Engineer: A histidine sits in a loop at one end of this site, on a bacterial PTS EIIB type-4 domain-containing protein. Against it we have a 90-residue minibinder.

The target sequence is MSVVLARIDNRLIHGQVLEAWVPHTQADCIVVASDKVAGEPLRRAVMTASVPKNIKLVIGGLTELAELVRQGMFAGRRVLLLFETSADALQGHRLGLPFDRLNLGNMHAGAGKLRCSCTISLDDDDIVNLRRLEEEQGVKIVSQCIPADRERPWRKLVQTGA

The starting binder is GEDEVEEFKRFIAKQIEENKDDAEEWYKSQDKEEKKQLKKLAKELKEMSDKEILKLKKWFFFEMDELQRRTFLRLVFLYFVLVKKKGDKK

Modelled complex:
């Protein structure tokens, strides 16, 4: 199993992922790790219908997916791993999802969130979760919307206060 | 007046009509097994409560991107074809 991209994207599987990131990473498998979405049949149906047949798609809860990883379900796969939220990414890593880098793709504006870039708004919980991923789990965290953009260390987004 | 659910349903019906050629070509491009899977997925759209439809409206307008909206409309087209094709032509 090779996680060629781990990314937080609150839209999960959408145009940027399928048209830019999948070709760029040559992913042959997309894994959507979300307890919430695993229980939402319509969201699952739209994502499933949008993915080309040559790409394997697995949508599941965090504990279930971590167990499937341990069982070797993704052996030999180039996996594009998607989380909806920073909390899901932190918990997924703690459960054994194997990524050492995390891309902040889309984290939309909402109540109590500070806009840090065009595509990234963070609240205090996001900042705590990302710090824990970086400091406790050793995950390198960058912001990069599409492959053509420069990577930016996530802390520069928070420090500039945009 | 019209309630919010019926307004959204009419909006979606109009969108399906405006995009039916895309949905038909997309469906025709699928192989036999893909068509079978897509029909199963489209059945998730039936028997939605008013609450579920309002959640869908919010998701459609405020969270989906263009690719997700197009895929959703393709699935809704399949749902109507499966239901409305009872005893009808094709």
């Amino acid at each position: 199993m090779s996680v060629v991209l781990a990314r937080i994207d609150n839209r999960l599987i959408h145009g940027q992922v399928l048209e830019a990131w999948v070709p760029h990473t040559q992913a042959d498998c997309i894994v959507v790790a979300s307890d919430k979405v695993a229980g939402e049949p319509l969201r699952r149906a739209v994502m499933t219908a949008s993915v080309p047949k040559n790409i394997k798609l697995v949508i599941g809860g965090l504990t279930e997916l971590a167990e499937l990883v341990r069982q070797g379900m993704f052996a030999g796969r180039r996996v594009l791993l998607l989380f909806e939220t920073s909390a899901d990414a932190l918990q997924g890593h703690r459960l054994g999802l194997p990524f050492d880098r995390l891309n902040l793709g889309n984290m939309h504006a909402g109540a109590g969130k500070l806009r840090c870039s065009c595509t990234i708004s963070l609240d205090d919980d996001d900042i705590v979760n990302l710090r824990r991923l970086e400091e406790e789990q050793g995950v390198k965290i960058v912001s990069q919307c599409i492959p053509a953009d420069r990577e930016r260390p996530w802390r520069k987004l928070v420090q500039t206060g945009a | 007046g019209e309630d919010e659910v019926e307004e959204f349903k009419r909006f979606i019906a109009k969108q399906i009509e405006e995009n039916k050629d895309d949905a038909e070509e997309w469906y025709k491009s699928q192989d036999k097994e893909e068509k079978k899977q897509l029909k199963k997925l489209a059945k998730e759209l039936k028997e939605m409560s008013d609450k579920e439809i309002l959640k869908l409206k919010k998701w459609f307008f405020f969270e989906m991107d263009e690719l997700q909206r197009r895929t959703f409309l393709r699935l809704v087209f399949l749902y109507f074809v499966l239901v409305k094709k009872k005893g009808d032509k094709k």

How do they meet?

Analyst: The structures and changes in binding I describe are all predictions, with no measurements behind them. That histidine, H14, and the target's neighboring R11, I13 and G15 face binder residues 63 to 68. Alongside, a target helix presents P41, L42, A45, V46, T48 and A49 to the binder's second, third and fourth helices. Our reference is the best design so far, initially the starting binder.

Engineer: Which way does binding change for the variant with Q37K, L38Y and L41I?

Analyst: It is predicted to deteriorate. All these mutations lie in the binder's second helix. K37 grazes the target's T48, and Y38 keeps leucine's contact with A49. I41 still meets A45 and T48 but no longer reaches A49. This variant alone cannot separate their effects.

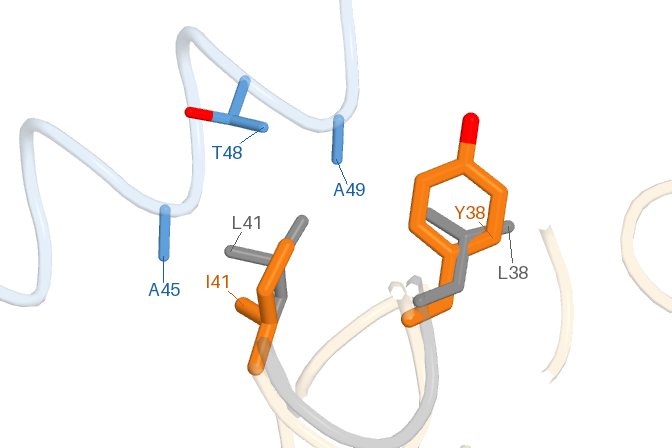
L41I and L38Y near the target's A45, T48 and A49, with old side chains gray, new ones orange and target residues blue. The close-ups each come from a single predicted structure, whose polar contacts are dashed; the discussion ignores those that don't recur across predictions.

Engineer: Imagine only L41I. How would affinity compare?

Analyst: Predicted affinity is lower than the reference's. Again position 41 loses the target's A49, and the binder's E44 leaves the target's P41. Isoleucine branches closer to the backbone than leucine, which may make it a poorer fit in these surroundings.

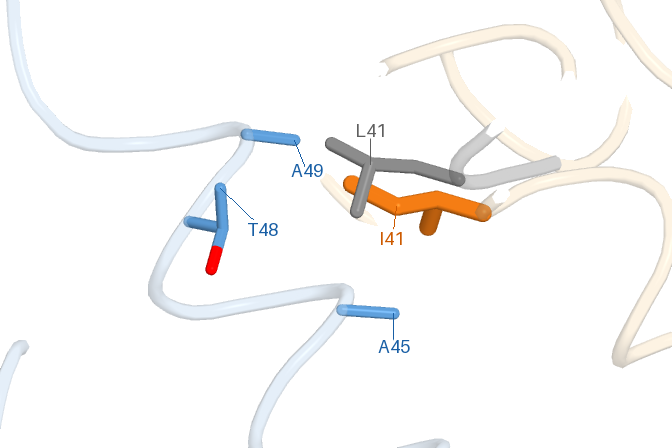
L41I beside the target's A45, T48 and A49.

Engineer: If the reference acquires just L38Y, where does binding move?

Analyst: Downward, in the prediction. Tyrosine still rests on the target's A49, but the binder's L41 loses T48 and A49. The larger ring may displace that neighbor's packing.

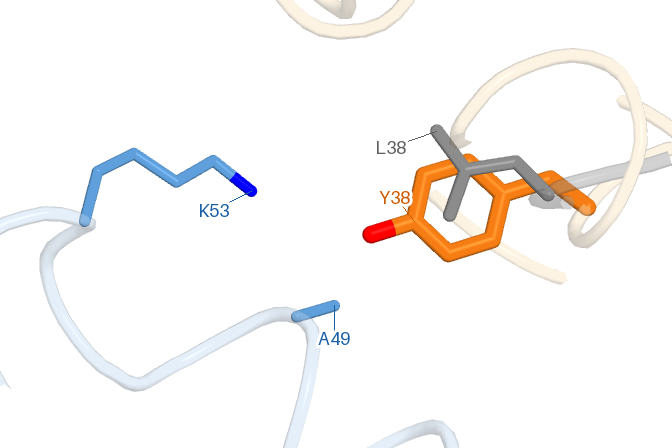
L38Y near the target's A49 and K53, with the old binder laid onto the new pose.

Engineer: What about L56F, D65F and L67E together?

Analyst: Predicted binding deteriorates sharply, with no reliable bound arrangement left to inspect. In the reference, the third helix's L56 touches the target's L42, the loop residue D65 hydrogen-bonds to H14 and the G15 backbone, and the fourth helix's L67 covers G15 and L18. The variant removes a hydrogen-bonding group and puts charge on a nonpolar contact, and either could be costly.

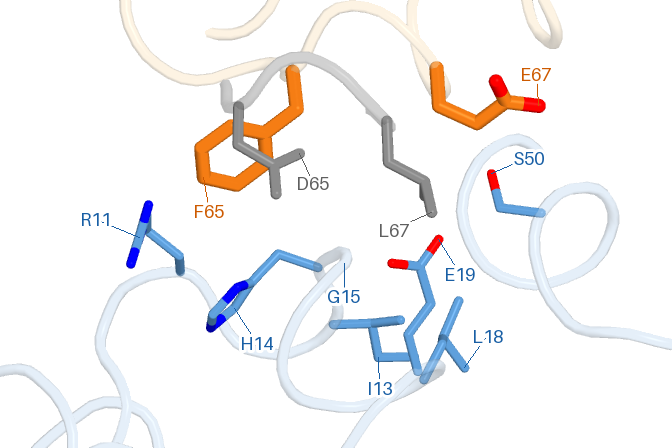
D65F and L67E with the target's R11, I13, H14, G15, L18, E19 and S50.

Engineer: How would a version with L41I, K43L and L75G compare?

Analyst: Its expected affinity is far lower. L75, in the fourth helix, lies against the target's A45, V46 and A49, and glycine gives all of that up. I41 shifts to L42 and A45, while binder position 43 stays off the interface. Glycine plausibly leaves a cavity and loosens the helix, though its share is not isolated.

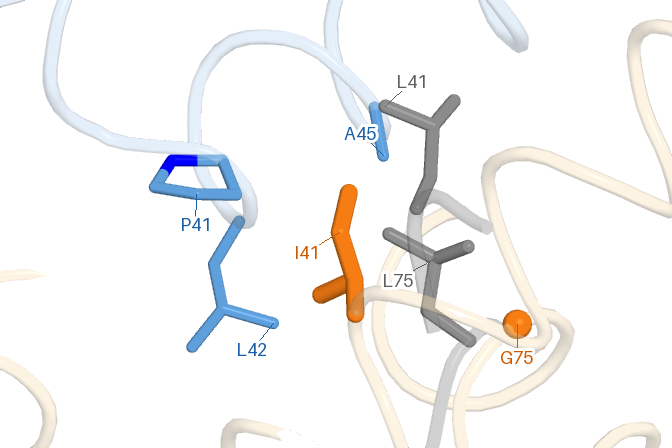
L41I and L75G near the target's P41, L42 and A45, with the old binder laid onto the new pose.

Engineer: Suppose the reference gains Q37K alone.

Analyst: Computed binding stays about flat. Lysine reaches the target's T48, where glutamine has no lasting contact, and the binder's E44 leaves P41. Neither shift brings a net benefit, so the starting binder remains the reference.

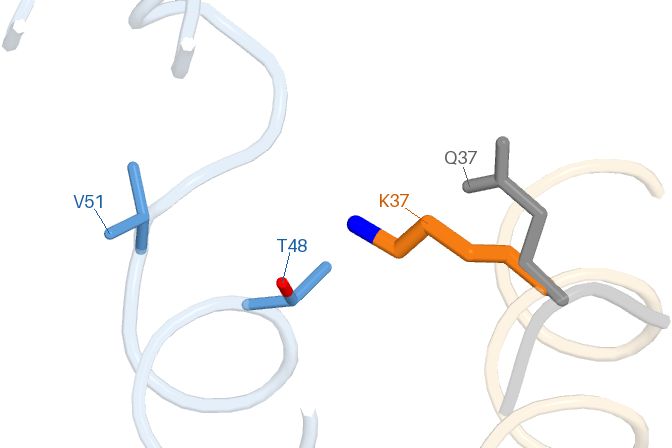
Q37K near the target's T48 and V51.

Engineer: Which direction does I16V take it?

Analyst: Predicted binding improves, and this becomes the reference. Position 16, in the first helix, has no stable target contact with either side chain. Elsewhere, the binder's E44 gains the target's L42 while its F72 loses it. A smaller residue might let the helices settle differently, but the contacts do not explain the gain.

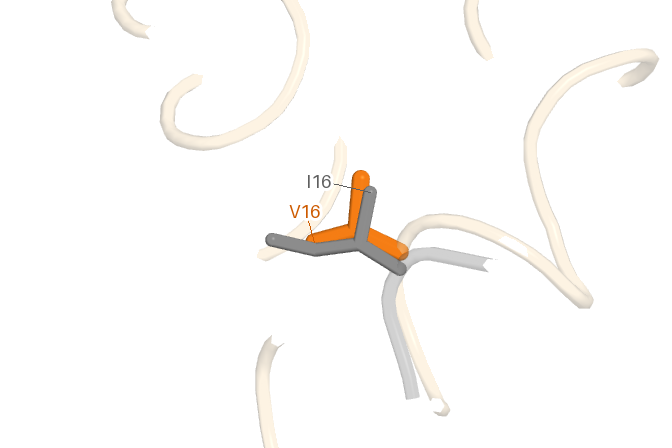
I16V, with no target residue close enough to draw.

Engineer: Imagine that design with D65Y.

Analyst: Predicted affinity is far lower, and no trustworthy complex emerges. Aspartate's compact carboxylate accepts hydrogen bonds from the target's H14 and G15 backbone. A bulky tyrosine probably cannot reproduce that geometry.

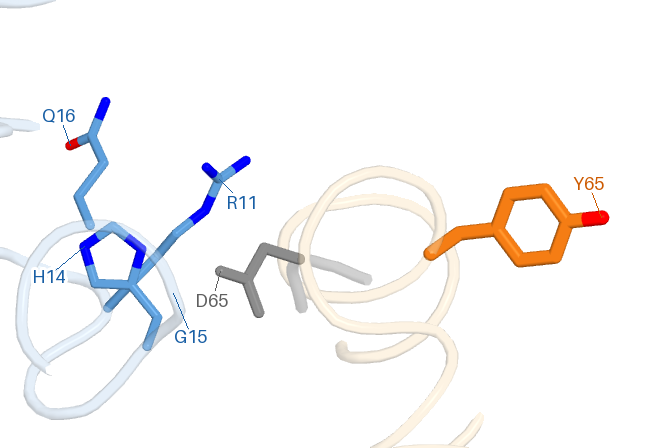
D65Y laid onto the earlier design's pose, near the target's R11, H14, G15 and Q16.

Engineer: Where does binding go if the reference acquires Q37K, L41I and E44V?

Analyst: Upward, by prediction, so all three join I16V in the reference. In the second helix, V44 meets the target's P41 and L42, which glutamate also touches along with A45. I41 now keeps A45, T48 and A49, and K37 brushes T48. The binder's D31 regains a salt bridge to K53, and its F72 returns to L42.

Exchanging a charge for a small hydrophobic group suits that nonpolar patch, but E44V is not tested alone. L41I, unfavorable in the starting binder, is evidently acceptable in this company.

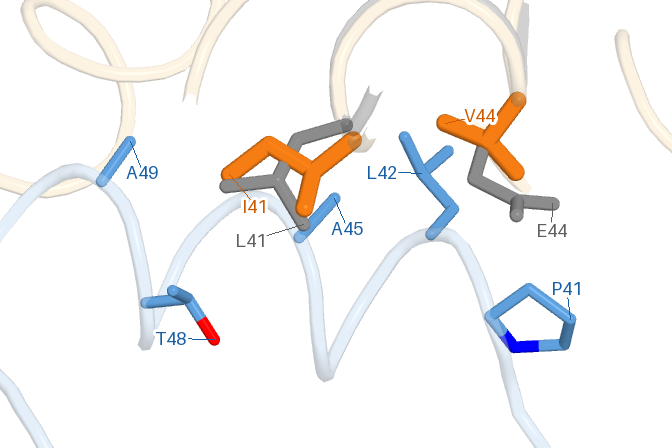
L41I and E44V against the target's P41, L42, A45, T48 and A49.

Engineer: Does M64W change binding?

Analyst: No clear change is predicted, and the reference stays. This loop methionine only skims the target's R11. Tryptophan contacts V46 instead, but the binder's W59 loses V46, so one contact seems simply to replace another.

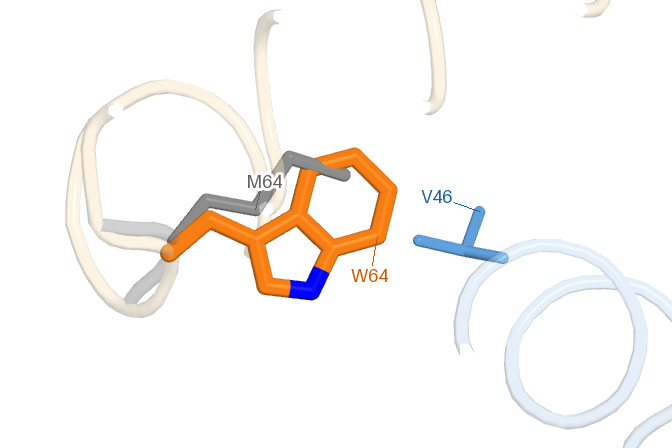
M64W beside the target's V46.

Engineer: How would affinity compare with D65L?

Analyst: It is predicted to be far lower, without a dependable bound structure. Leucine is close to aspartate in size and branching, but its side chain cannot hydrogen-bond to the target's H14 or G15. That suggests bulk is not the whole problem with tyrosine: polarity matters here.

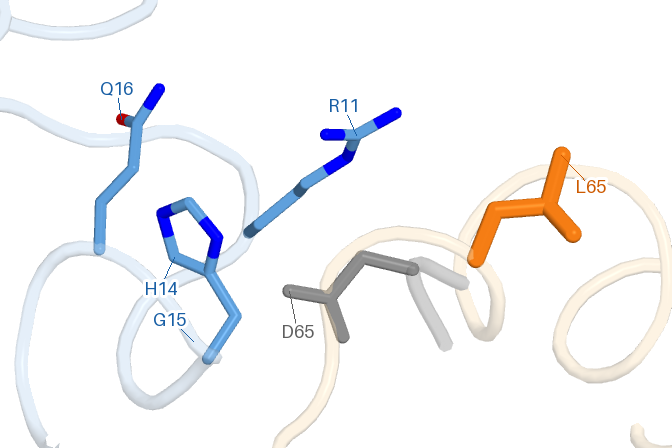
D65L laid onto the earlier design's pose, near the target's R11, H14, G15 and Q16.

Engineer: And if the reference takes on V44W?

Analyst: Modelled binding moves steeply downward. Tryptophan keeps the target's P41 but loses L42, and the binder's I41 comes off A49. The ring may be too large to let this helix sit close, even though it is hydrophobic.

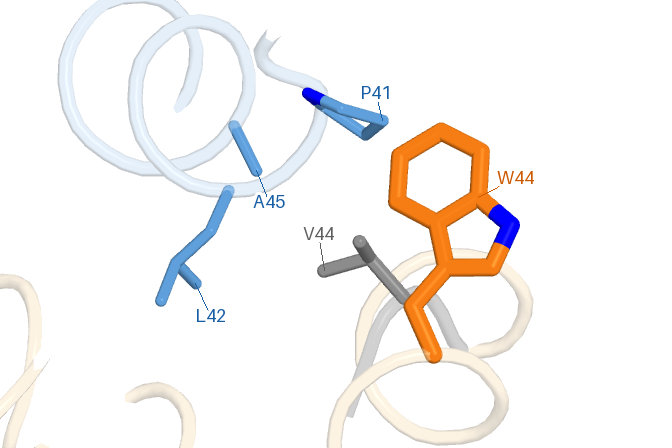
V44W near the target's P41, L42 and A45.

Engineer: Which way does the D65N variant go?

Analyst: Predicted binding deteriorates, though less than with tyrosine or leucine. Asparagine still touches the target's H14, but its hydrogen bonds go to the backbone of R11 and I13 instead of to H14 and G15. The binder's E63 trades its R11 backbone bond for a salt bridge to R43. I infer that a small polar residue preserves docking, while the carboxylate best matches this loop's donors.

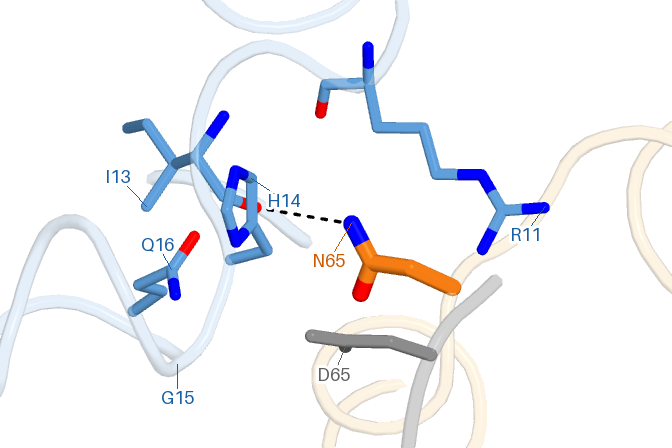
D65N among the target's R11, I13, H14, G15 and Q16.

Engineer: Picture a version with D31Y, V44S and W59Q.

Analyst: Computed affinity is far below the reference's. In a binder loop, Y31 replaces the salt bridge to the target's K53 with a hydrogen bond and packing. S44 leaves P41 and L42. The third helix's W59 spans L42, R43 and V46, whereas glutamine only grazes L42. Lost hydrophobic coverage is a likely cause, but I cannot assign it to one mutation.

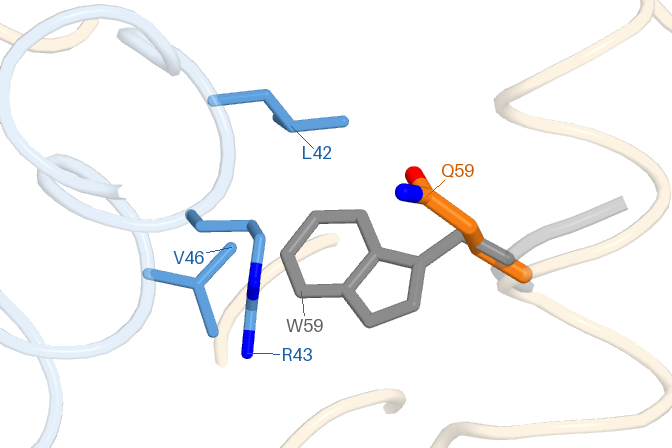
W59Q facing the target's L42, R43 and V46.

Engineer: Where would A13K, Q15V and F62Y move binding?

Analyst: Essentially nowhere, as modelled. Binder positions 13 and 15 are in the first helix and 62 is in the third. None holds a target contact before or after, which may explain the tolerance. They are not carried forward.

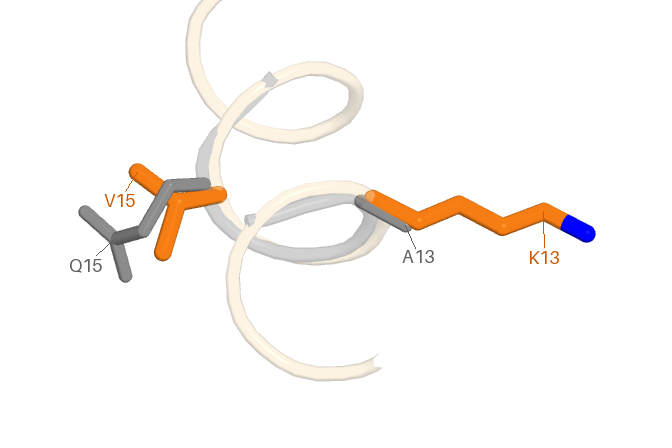
A13K and Q15V, with no target residue close enough to draw.

Engineer: What direction do you get for M64Q?

Analyst: Predicted binding deteriorates greatly. Glutamine loses only methionine's faint touch on the target's R11, but other binder contacts go too: I41 with A49, W59 with L42, and E63 with the R11 backbone. Since tryptophan is tolerated, a hydrophobic residue here may support the loop and nearby helices. Its direct contact hardly explains so large a drop.

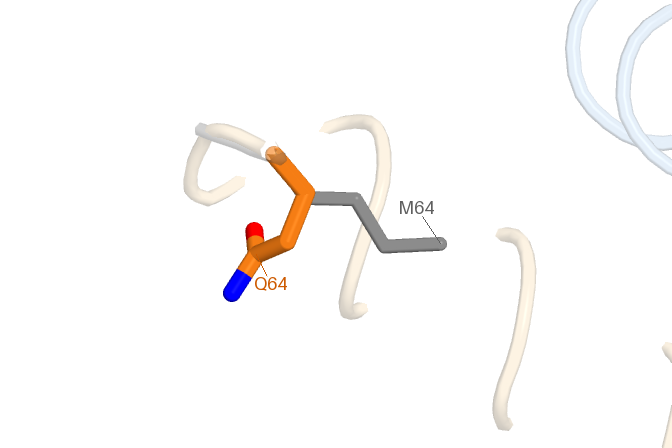
M64Q, with no target residue close enough to draw.

Engineer: How would K37E, L56A and F72W together compare?

Analyst: Expected affinity is lower than the reference's. E37 leaves the target's T48, and A56 scarcely reaches L42. In the fourth helix, W72 keeps phenylalanine's contacts with L42 and V46, while I41 loses A49. Thinner packing at 56 or crowding at 72 could each contribute.

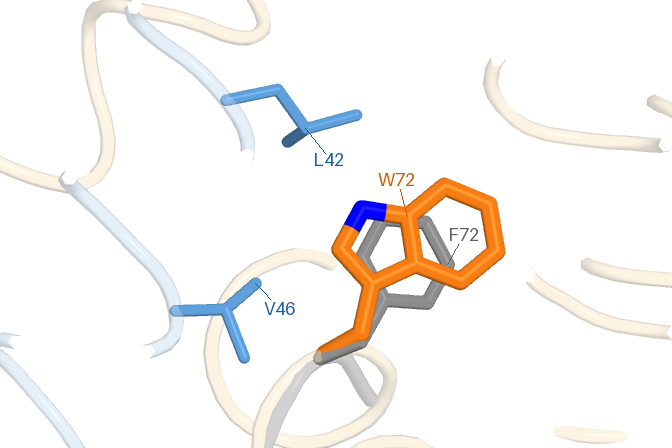
F72W against the target's L42 and V46.

Engineer: Suppose the reference acquires L38I, I41Q and E63Y.

Analyst: The prediction points downward. Both I38 and Q41 lose the target's A49, though Q41 keeps A45 and T48. Y63, in the third helix, retains the backbone hydrogen bond to R11. Uncovering A49 is a plausible cause, although the mutations are not separated.

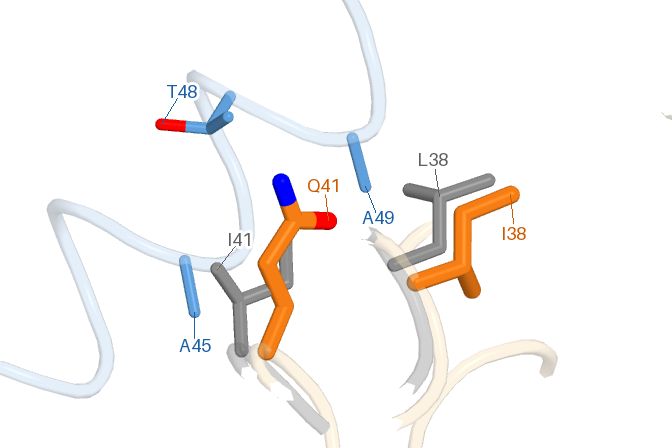
I41Q and L38I near the target's A45, T48 and A49.

Engineer: Which design comes out best overall?

Analyst: The one carrying I16V, Q37K, L41I and E44V. It is predicted to bind better than the start, with a confidently modelled interface.

Its sequence is GEDEVEEFKRFIAKQVEENKDDAEEWYKSQDKEEKKKLKKIAKVLKEMSDKEILKLKKWFFFEMDELQRRTFLRLVFLYFVLVKKKGDKK

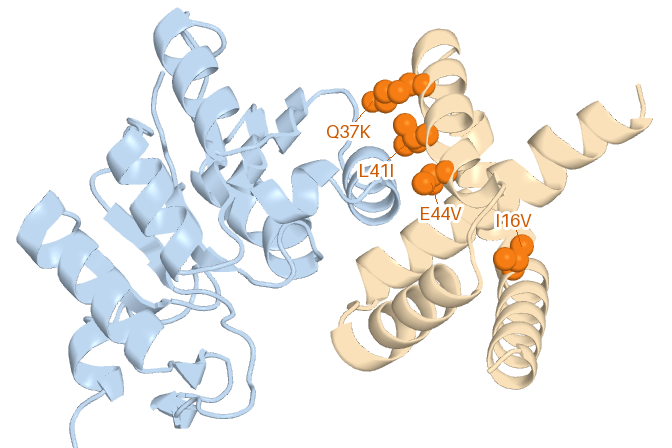
The final complex, with the target pale blue, the binder pale orange and side chains that differ from the start as orange spheres.

Engineer: So what does this target want from a binder?

Analyst: The predictions favor precise polar contacts at the histidine loop and closely fitted hydrophobic packing along the helix. The clearest preference is aspartate at binder position 65, bonding to the target's H14 and G15. Nearby, the binder's Q68 bonds to the R11 and I13 backbone, and its L67 covers G15 and L18.

Along the helix, they favor leucine at binder position 38, an aliphatic residue at 41 that reaches the target's A49, and compact valine at 44 against P41 and L42. The binder's L56, W59, F72 and L75 complete the hydrophobic face, and D31 pairs with the target's K53, although these are only mutated in combinations. Binder position 64 appears to need a hydrophobic side chain despite its scant contact, and valine is preferred to isoleucine at 16.

The predictions argue against replacing D65, putting bulky rings at 38 or 44, placing glutamine at 64, or making the hydrophobic face smaller or more polar.